# Designing a nanobody against a Wallemia transport protein particle component

The target is a transport protein particle (TRAPP) component from the fungus Wallemia, possibly a single domain of it. TRAPP complexes help tether transport vesicles to their destination membranes.

Target sequence: MSKSSLNLSRNSASNARSSTSVDNNVAVDSVLNDLLTIELIPTLRTSTEEEMKRDDRDITEESVDEELTKKLKHVGTSIGHTVAERIKQTREPLNDNLEVIKLLCKEIWTFIYGKQLDNLRTNHKGTFVLHDNSYRPLVNLSSSDESASKRMSIFLSIQLGIIQGCLSAFNLSSQVSCDVSALPGCTFQVKLVD

Starting nanobody sequence: QVQLVESGGGLVQPGGSLRLSCVASGFRVSSSAINWFRQAPGKEREFVAGVSNLINITYYADSVKGRFTVSRDDAKNTVYLQMNSLKPEDTGVYYCKRIFLYSDNSLWGQGTQVTVSS

The two are predicted to dock like this:
């Protein structure tokens, strides 16, 4: 009984050490996800509702969704700015917007996720499309589960902020959006604005 | 006063197409997360596809990927489900549902029947 499993065994052996490393990263990502959804989000919601009451604002499910999404994006902005400032201090100044985007795709992405972005495209007029074939926060999510879509929305809100924050450290203002059509792949569109 | 109303269901042959509509009243679809579910006879409701406007993403169950497309028309306050390459297993009552990201509250529509049969 000849099996291609012998060939797969060689592939498995070469991937075993890599799989162990990836499993450690996946375990860390899982704990971070639980912290965000179980501990941080309910606390943030409560404090946000109290702020809205003090400001005499209407509290509806819709207004809370909007406000919490803005707060999560702002958290991402703070993270991104801090990371980019740290990396910026270890390098020579960058004078070109494309080089800043490349630094984001390579150095900053590696600092945060342990891997580079897989593809960068640009119209050379201030729009950049960044693609990650396996975006780490979404790796273990199932597209068939409604609860996964809520968690995906939370993570991506923070991520959009991280990108904006990174660019702000280089005095670049941006509009950032994302598309998730083939989980766990994720595409980010970055439009630099004046 | 707040409601969702589905329409556009019907009988269609395998391989055919249908476009479902989910019309919202009392709130704006442009600021909402709207999901589509379906329920086959004798089964529980299952997630099909959805759109979230807060971060502008669409997402799909594996069973419908590449065949179904969610879209939105803000002027008509309507979310659409375009269903192509329909199969008998797509048969069921299709519902739209308004969800909130940070709570378990939701609003269901009444449903529209889709039957895929020769």
């Amino acid at each position: 009984m000849s099996k291609s499993s012998l060939n797969l065994s060689r592939n498995s052996a070469s991937n075993a050490r890599s799989s162990t490393s990836v499993d450690n990263n996946v375990a860390v990502d899982s704990v971070l996800n639980d912290l965000l959804t179980i501990e941080l989000i309910p606390t943030l919601r409560t404090s946000t509702e109290e702020e809205m009451k003090r400001d005499d604002r209407d509290i509806t499910e819709e207004s809370v969704d909007e406000e919490l999404t803005k707060k999560l994006k702002h958290v991402g902005t703070s993270i991104g700015h801090t990371v980019a400032e740290r990396i910026k201090q270890t390098r020579e100044p960058l004078n070109d917007n494309l080089e800043v985007i490349k630094l984001l795709c390579k150095e900053i992405w590696t600092f945060i996720y342990g891997k580079q972005l897989d593809n960068l495209r640009t119209n050379h007029k201030g729009t950049f499309v960044l693609h990650d074939n396996s975006y780490r926060p979404l790796v273990n999510l199932s597209s068939s589960d409604e609860s996964a879509s809520k968690r995906m929305s939370i993570f991506l809100s923070i991520q959009l902020g991280i990108i904006q924050g990174c660019l702000s450290a280089f005095n670049l203002s941006s509009q950032v959006s994302c598309d998730v059509s083939a989980l766990p792949g994720c595409t980010f569109q970055v439009k630099l604005v004046d | 006063q707040v409601q969702l109303v589905e329409s556009g269901g019907g009988l269609v042959q395998p391989g055919g197409s249908l476009r479902l509509s989910c019309v919202a009243s009392g709130f704006r679809v442009s600021s909402s997360a709207i999901n589509w579910f379906r329920q086959a006879p004798g089964k529980e409701r299952e997630f099909v596809a959805g759109v979230s406007n807060l971060i502008n993403i669409t997402y799909y169950a594996d069973s419908v990927k590449g065949r179904f497309t969610v879209s939105r028309d803000d002027a008509k306050n309507t979310v659409y489900l375009q269903m192509n390459s329909l199969k008998p297993e797509d048969t069921g009552v299709y519902y739209c549902k308004r969800i909130f990201l940070y709570s378990d509250n939701s609003l269901w529509g009444q449903g529209t029947q889709v039957t895929v049969s020769s």

Residues are numbered sequentially along each chain, not by an antibody scheme. Structures and outcomes alike are computed: each variant is judged on its modelled complex with the target, and nothing here has been measured.

## The site

The target offers a mostly helical surface with two characters. One is acidic: Glu61, Glu62, Asp65, Glu66 and Glu146. The other is greasy: Ile41, Leu68, Leu72, Met152, Ile154, Leu156 and Leu160. Lys150 and Arg45 add positive charge, and a strand from Val176 to Val180 forms one border.

In the starting model, the binder's CDR3 does much of the work. Lys97 and Arg98 form salt bridges with target Glu146 and Glu62, Phe100 lies against Glu61 and Asp65, and Tyr102 sits among Ile41, Leu68, Leu72 and Ile154. CDR2 covers the greasy patch and the strand, while Ser31 in CDR1 hydrogen-bonds to Glu62.

## The CDR3 tip and the helical face

The first round combines Ile55Val/Ile57Val/Tyr102Phe. In CDR2, Ile55 packs against target Ser153, Leu156, Ser157 and Leu160, and Ile57 against Met152, Leu156 and Cys178. Tyr102 fills its greasy pocket and hydrogen-bonds to Thr69. Introduced into the binder, the three mutations give a predicted affinity that is essentially conserved, so the parent sequence stays as it is. Val55 keeps only marginal contact, but Phe102 holds the same pocket without the Thr69 bond. The ring probably matters more here than its hydroxyl.

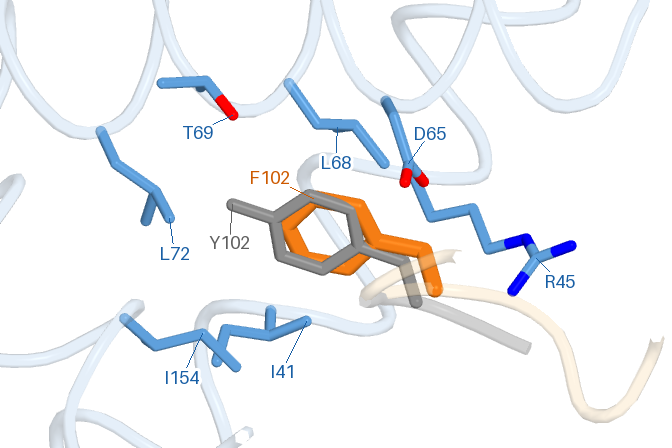
Tyr102Phe beside target residues Ile41, Arg45, Asp65, Leu68, Thr69, Leu72 and Ile154, with the old side chain gray, the new one orange and the target blue. These views use one predicted model apiece and draw its polar contacts as dashes; only those that persist from model to model count as bonds in the text.

The next round makes one mutation, Phe100Glu. Phe100 packs on target Glu61 and Asp65, and its backbone hydrogen-bonds to Lys150. According to the prediction, the variant binds far worse than the parent sequence, which is kept. The model no longer places the interface with confidence, so there are no new contacts to read. The likely reason is charge: glutamate brings a negative group to an already acidic patch.

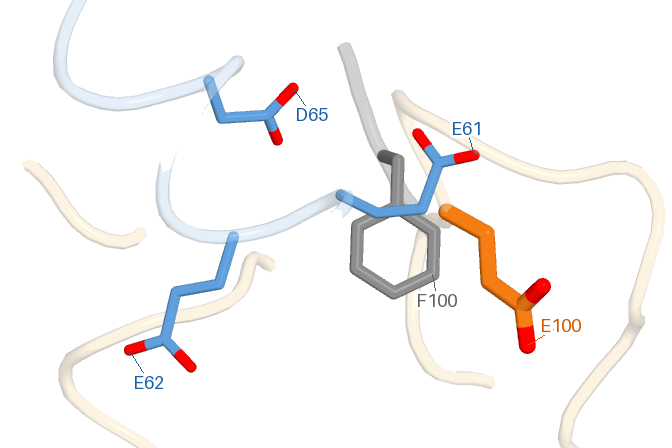
Phe100Glu laid onto the earlier design's pose, near target residues Glu61, Glu62 and Asp65.

Ser31Glu/Ile99Val/Tyr102Lys comes next. Ser31 hydrogen-bonds to target Glu62, Ile99 packs on Glu146, and Tyr102 occupies the greasy pocket. For predicted binding, this set is severely harmful, and the parent sequence is unchanged. Again the model gives no reliable placement. Glu31 would face Glu62 with like charge, a plausible contributor, but the three effects cannot be separated.

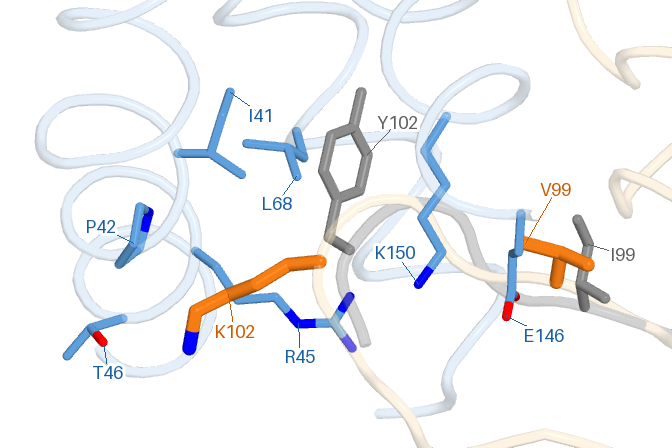
Tyr102Lys and Ile99Val near target residues Ile41, Pro42, Arg45, Thr46, Leu68, Glu146 and Lys150.

Ser31Pro/Asn56Leu/Tyr102His revisits two of those positions. Ser31 and Tyr102 have the roles just described, while Asn56 in CDR2 makes only slight contact with target Cys178. Carrying these mutations, the modelled complex appears much less stable than the parent, which stands. No trustworthy pose emerges. Histidine is smaller and more polar than tyrosine, which may suit the greasy pocket poorly, though the round does not isolate it.

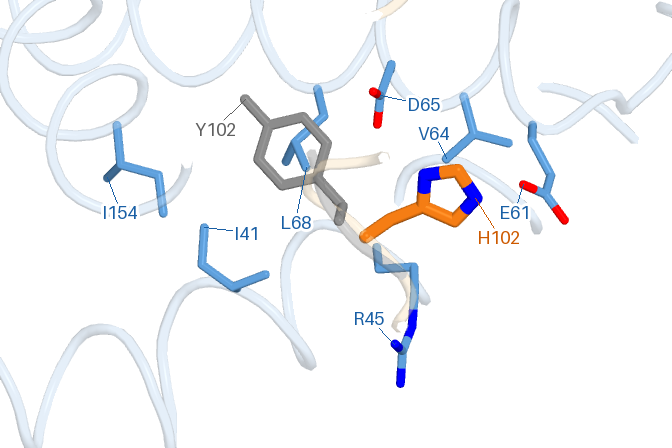
Tyr102His near target residues Ile41, Arg45, Glu61, Val64, Asp65, Leu68 and Ile154.

The following round changes three neighbours, Lys97Arg/Ile99Ala/Phe100Met. Lys97 makes the salt bridge with target Glu146, Ile99 packs on the same residue, and Phe100 covers Glu61 and Asp65. The predicted affinity is badly compromised, and none of the mutations is carried forward. The interface is not confidently modelled. Arginine preserves the positive charge, so the smaller Ala99 or the loss of the aromatic ring at 100 is the likelier problem, without proof of which.

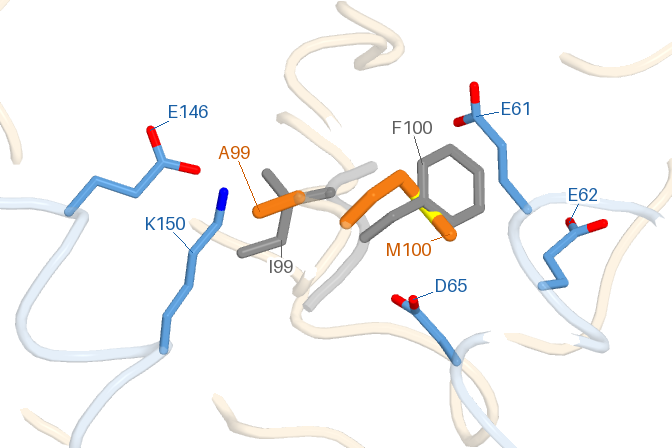
Phe100Met and Ile99Ala near target residues Glu61, Glu62, Asp65, Glu146 and Lys150.

## Where CDR2 meets CDR3

Leu54Tyr/Arg98Tyr/Leu101Asn spans both loops. Leu54 packs on target Asp65 and Glu66, Arg98 forms the salt bridge with Glu62, and Leu101 packs on Asp65 and Ser153 while its backbone hydrogen-bonds to Asp65. According to the prediction, this variant binds worse than the parent sequence, which remains in place. The pose shifts: Tyr54 moves to Met152 and Leu156, and Asn101 gains hydrogen bonds to Asp65 and Ser153, but Tyr98 finds no steady partner. Losing the positive charge opposite Glu62 may outweigh those gains.

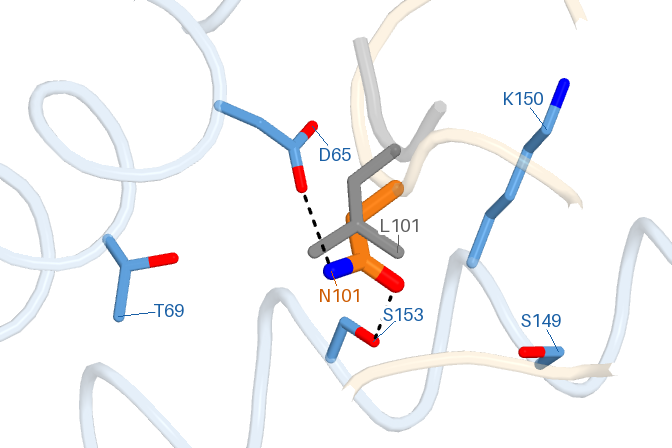
Leu101Asn near target residues Asp65, Thr69, Ser149, Lys150 and Ser153.

Asn56Trp/Ile99His/Tyr102Phe follows. Asn56 is still a marginal contact, Ile99 packs on target Glu146, and Tyr102 sits in its pocket. For predicted binding the combination is harmful, and the parent sequence is retained. Trp56 reaches Ser177, His99 turns to Lys150, and Phe102 largely keeps its place. New backbone hydrogen bonds to Val180 appear as well, so the contacts do not clearly explain the decline.

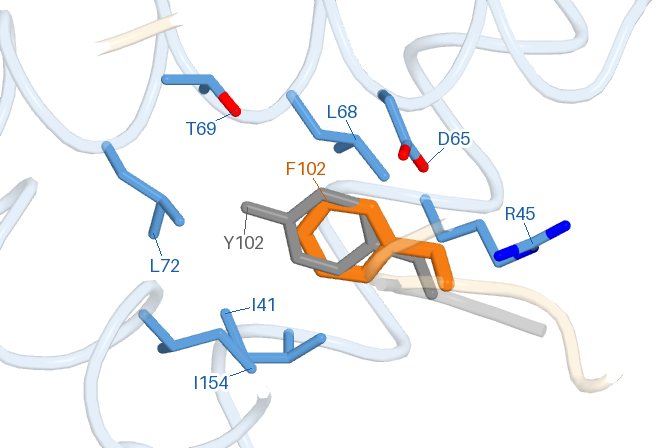
Tyr102Phe near target residues Ile41, Arg45, Asp65, Leu68, Thr69, Leu72 and Ile154.

## CDR1 at position 33

Ala33Met is tested alone. Ala33 has no steady contact with the target. Carrying Met33, the modelled complex appears far more stable than the parent, and the mutation is carried forward. Met33 packs on target Ser149, while Ser31 gains a hydrogen bond to Glu66 and Lys97 packs more fully on Glu146. The longer, nonpolar side chain probably fills space that alanine left open.

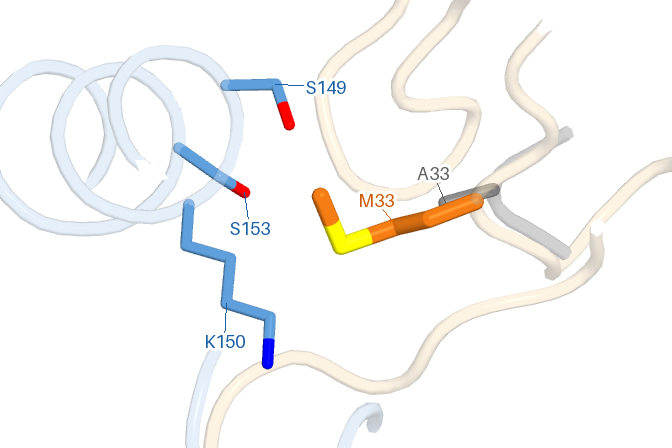
Ala33Met near target residues Ser149, Lys150 and Ser153.

## CDR2 and the pocket at 102

With Met33 in the parent sequence, Ile55Val is tried by itself. Ile55 now packs on target Ser153, Leu156 and Ser157. The mutation gives a predicted affinity that is compromised, and Ile55 stays. Val55 only grazes Leu160, and Asn35 loses its hydrogen bond to Glu146. In this setting, the shorter side chain seems to cover too little of the greasy patch.

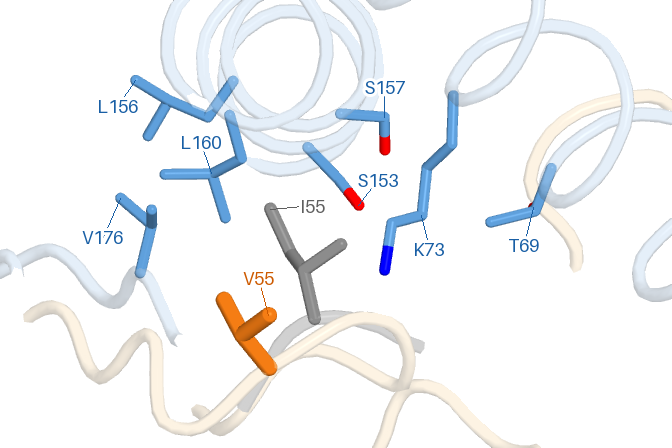
Ile55Val near target residues Thr69, Lys73, Ser153, Leu156, Ser157, Leu160 and Val176.

Tyr102Phe is then isolated. In this parent, Tyr102 packs on target Asp65 and Leu68 and no longer hydrogen-bonds to Thr69. According to the prediction, the variant binds no differently from the parent sequence, which is left unchanged. Phe102 touches Ile41, Leu72 and Ile154 as well, while Ser31 loses its bond to Glu66. The hydroxyl appears dispensable in a largely nonpolar pocket.

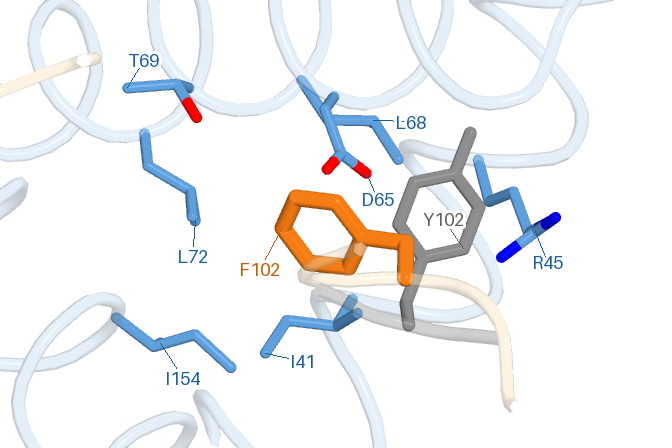
Tyr102Phe near target residues Ile41, Arg45, Asp65, Leu68, Thr69, Leu72 and Ile154.

The same mutation returns in Ser52Asn/Ile57Val/Tyr102Phe. Ser52 hydrogen-bonds to target Ser153, Ile57 packs on Met152, Leu156 and Cys178, and Tyr102 is as before. For predicted binding this set is beneficial, and all three join Met33 in the parent sequence. Asn52 keeps the Ser153 bond, Val57 retains only Leu156, and neighbouring Leu54, Ile55 and Asn56 each gain a contact. Since Phe102 alone was neutral, the gain probably needs one or both CDR2 mutations.

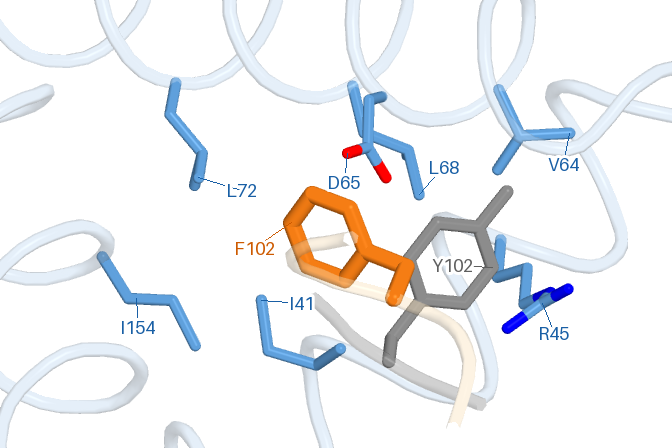
Tyr102Phe near target residues Ile41, Arg45, Val64, Asp65, Leu68, Leu72 and Ile154.

## The CDR2 turn beside the strand

Ile55Val/Asn56Pro/Asn105Ser is built on that parent. Ile55 packs on target Lys73, Ser153, Leu156 and Ser157; Asn56 packs on Ser177 and pairs through its backbone with Cys178; Asn105, in CDR3, hydrogen-bonds to Glu61. Carrying these mutations, the modelled complex appears more stable than the parent, and all three are kept. Val55 now holds Ser153, Leu156 and Leu160, Pro56 preserves both of its predecessor's contacts, and Ser105 keeps the Glu61 bond. Proline's rigidity may help the turn, but the round does not isolate it.

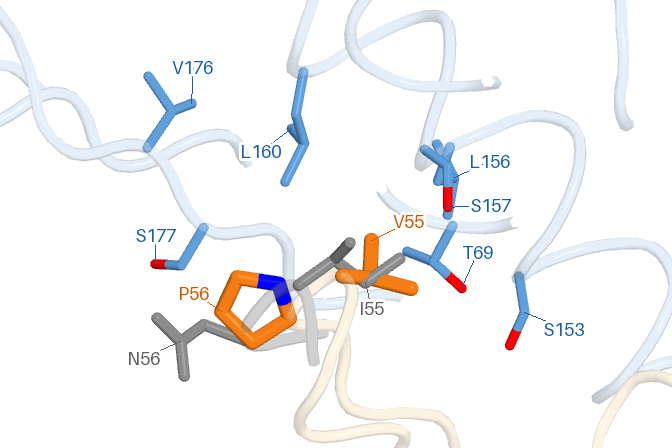
Ile55Val and Asn56Pro near target residues Thr69, Ser153, Leu156, Ser157, Leu160, Val176 and Ser177.

Pro56Gly examines that position directly. Pro56 packs on target Ser177 and pairs through its backbone with Cys178. The predicted affinity is compromised, so Pro56 stays. Gly56 keeps the backbone bond but loses the Ser177 packing, and Leu54 loses its contact with Thr69. Glycine's missing side chain is the simplest explanation.

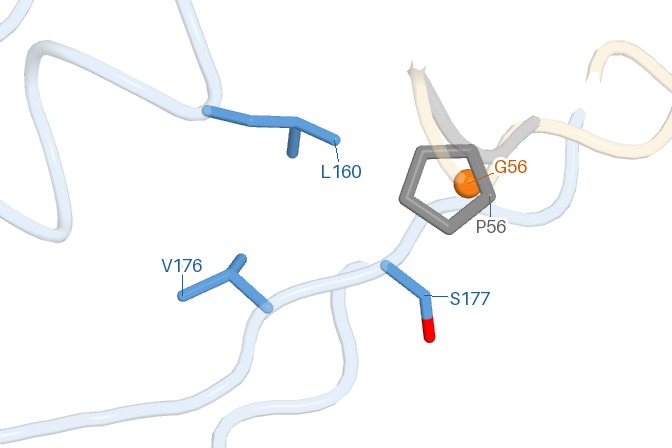
Pro56Gly near target residues Leu160, Val176 and Ser177.

## The rim and the centre of CDR2

Ser31Asp/Tyr59Leu/Ser105Arg alters three separate points. Ser31 lies lightly near target Glu62 and Glu66, Tyr59 packs on Ser149 and Met152, and Ser105 hydrogen-bonds to Glu61. According to the prediction, the variant binds far worse than the parent sequence, which is kept. Arg105 gains a salt bridge with Glu61 and Leu59 touches more residues, yet Asp31 sits close to Glu66 with like charge. That repulsion is one likely cost, though not an isolated one.

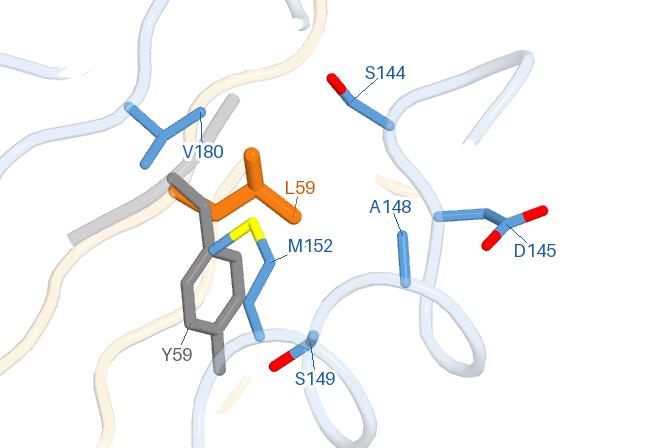
Tyr59Leu near target residues Ser144, Asp145, Ala148, Ser149, Met152 and Val180.

Asn52Arg/Val57Phe/Ser105Asn enlarges three side chains. Asn52 hydrogen-bonds to target Ser153, Val57 packs on Leu156 and Cys178, and Ser105 bonds to Glu61. For predicted binding the set is strongly harmful, and the parent sequence is unchanged. Arg52 bonds to Thr69 instead, Phe57 spreads over more residues, and Asn105 keeps Glu61. Elsewhere, Asn35 loses its bond to Glu146 and Leu54 its contact with Asp65. The added bulk in CDR2 may disturb its neighbours, but the contacts leave the size of the drop unexplained.

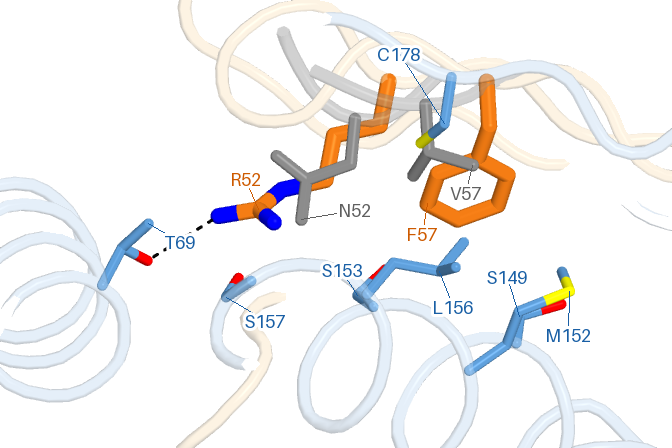
Val57Phe and Asn52Arg near target residues Thr69, Ser149, Met152, Ser153, Leu156, Ser157 and Cys178.

## The resulting binder

The best design overall carries Ala33Met/Ser52Asn/Ile55Val/Asn56Pro/Ile57Val/Tyr102Phe/Asn105Ser. It is predicted to bind far better than the starting nanobody, with a confidently modelled interface.

Final nanobody sequence: QVQLVESGGGLVQPGGSLRLSCVASGFRVSSSMINWFRQAPGKEREFVAGVNNLVPVTYYADSVKGRFTVSRDDAKNTVYLQMNSLKPEDTGVYYCKRIFLFSDSSLWGQGTQVTVSS

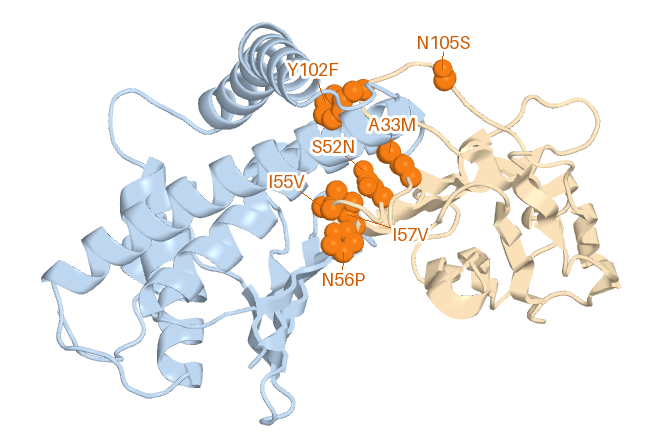
The whole final complex, with the target pale blue, the binder pale orange and the side chains that differ from the start shown as orange spheres.

## What this target wants from a binder

The predictions favor a long, nonpolar side chain at position 33, where methionine gives the clearest single gain. Position 102 wants an aromatic ring in the greasy pocket. Phenylalanine and tyrosine perform alike, while lysine and histidine appear only in combinations that fail badly.

The acidic face calls for care with charge. Phe100 should not become glutamate, and negative residues at position 31 occur only in strongly losing sets. Keeping Lys97 and Arg98 opposite Glu146 and Glu62 is the cautious choice, as is keeping Ile99, although no round isolates any of the three.

CDR2 favors compact side chains that fit together. Proline at 56 is preferred to glycine. Asn52 and Val57 arrive in a winning set, whereas Arg52 and Phe57 share a losing one. Position 55 depends on context: valine is predicted to weaken binding when introduced alone beside Met33, yet it belongs to the best design. At position 105, serine keeps the Glu61 bond, and arginine's extra salt bridge does not rescue its combination. More contacts, then, do not reliably mean a better prediction, and the mutations that only travelled in groups deserve testing one at a time.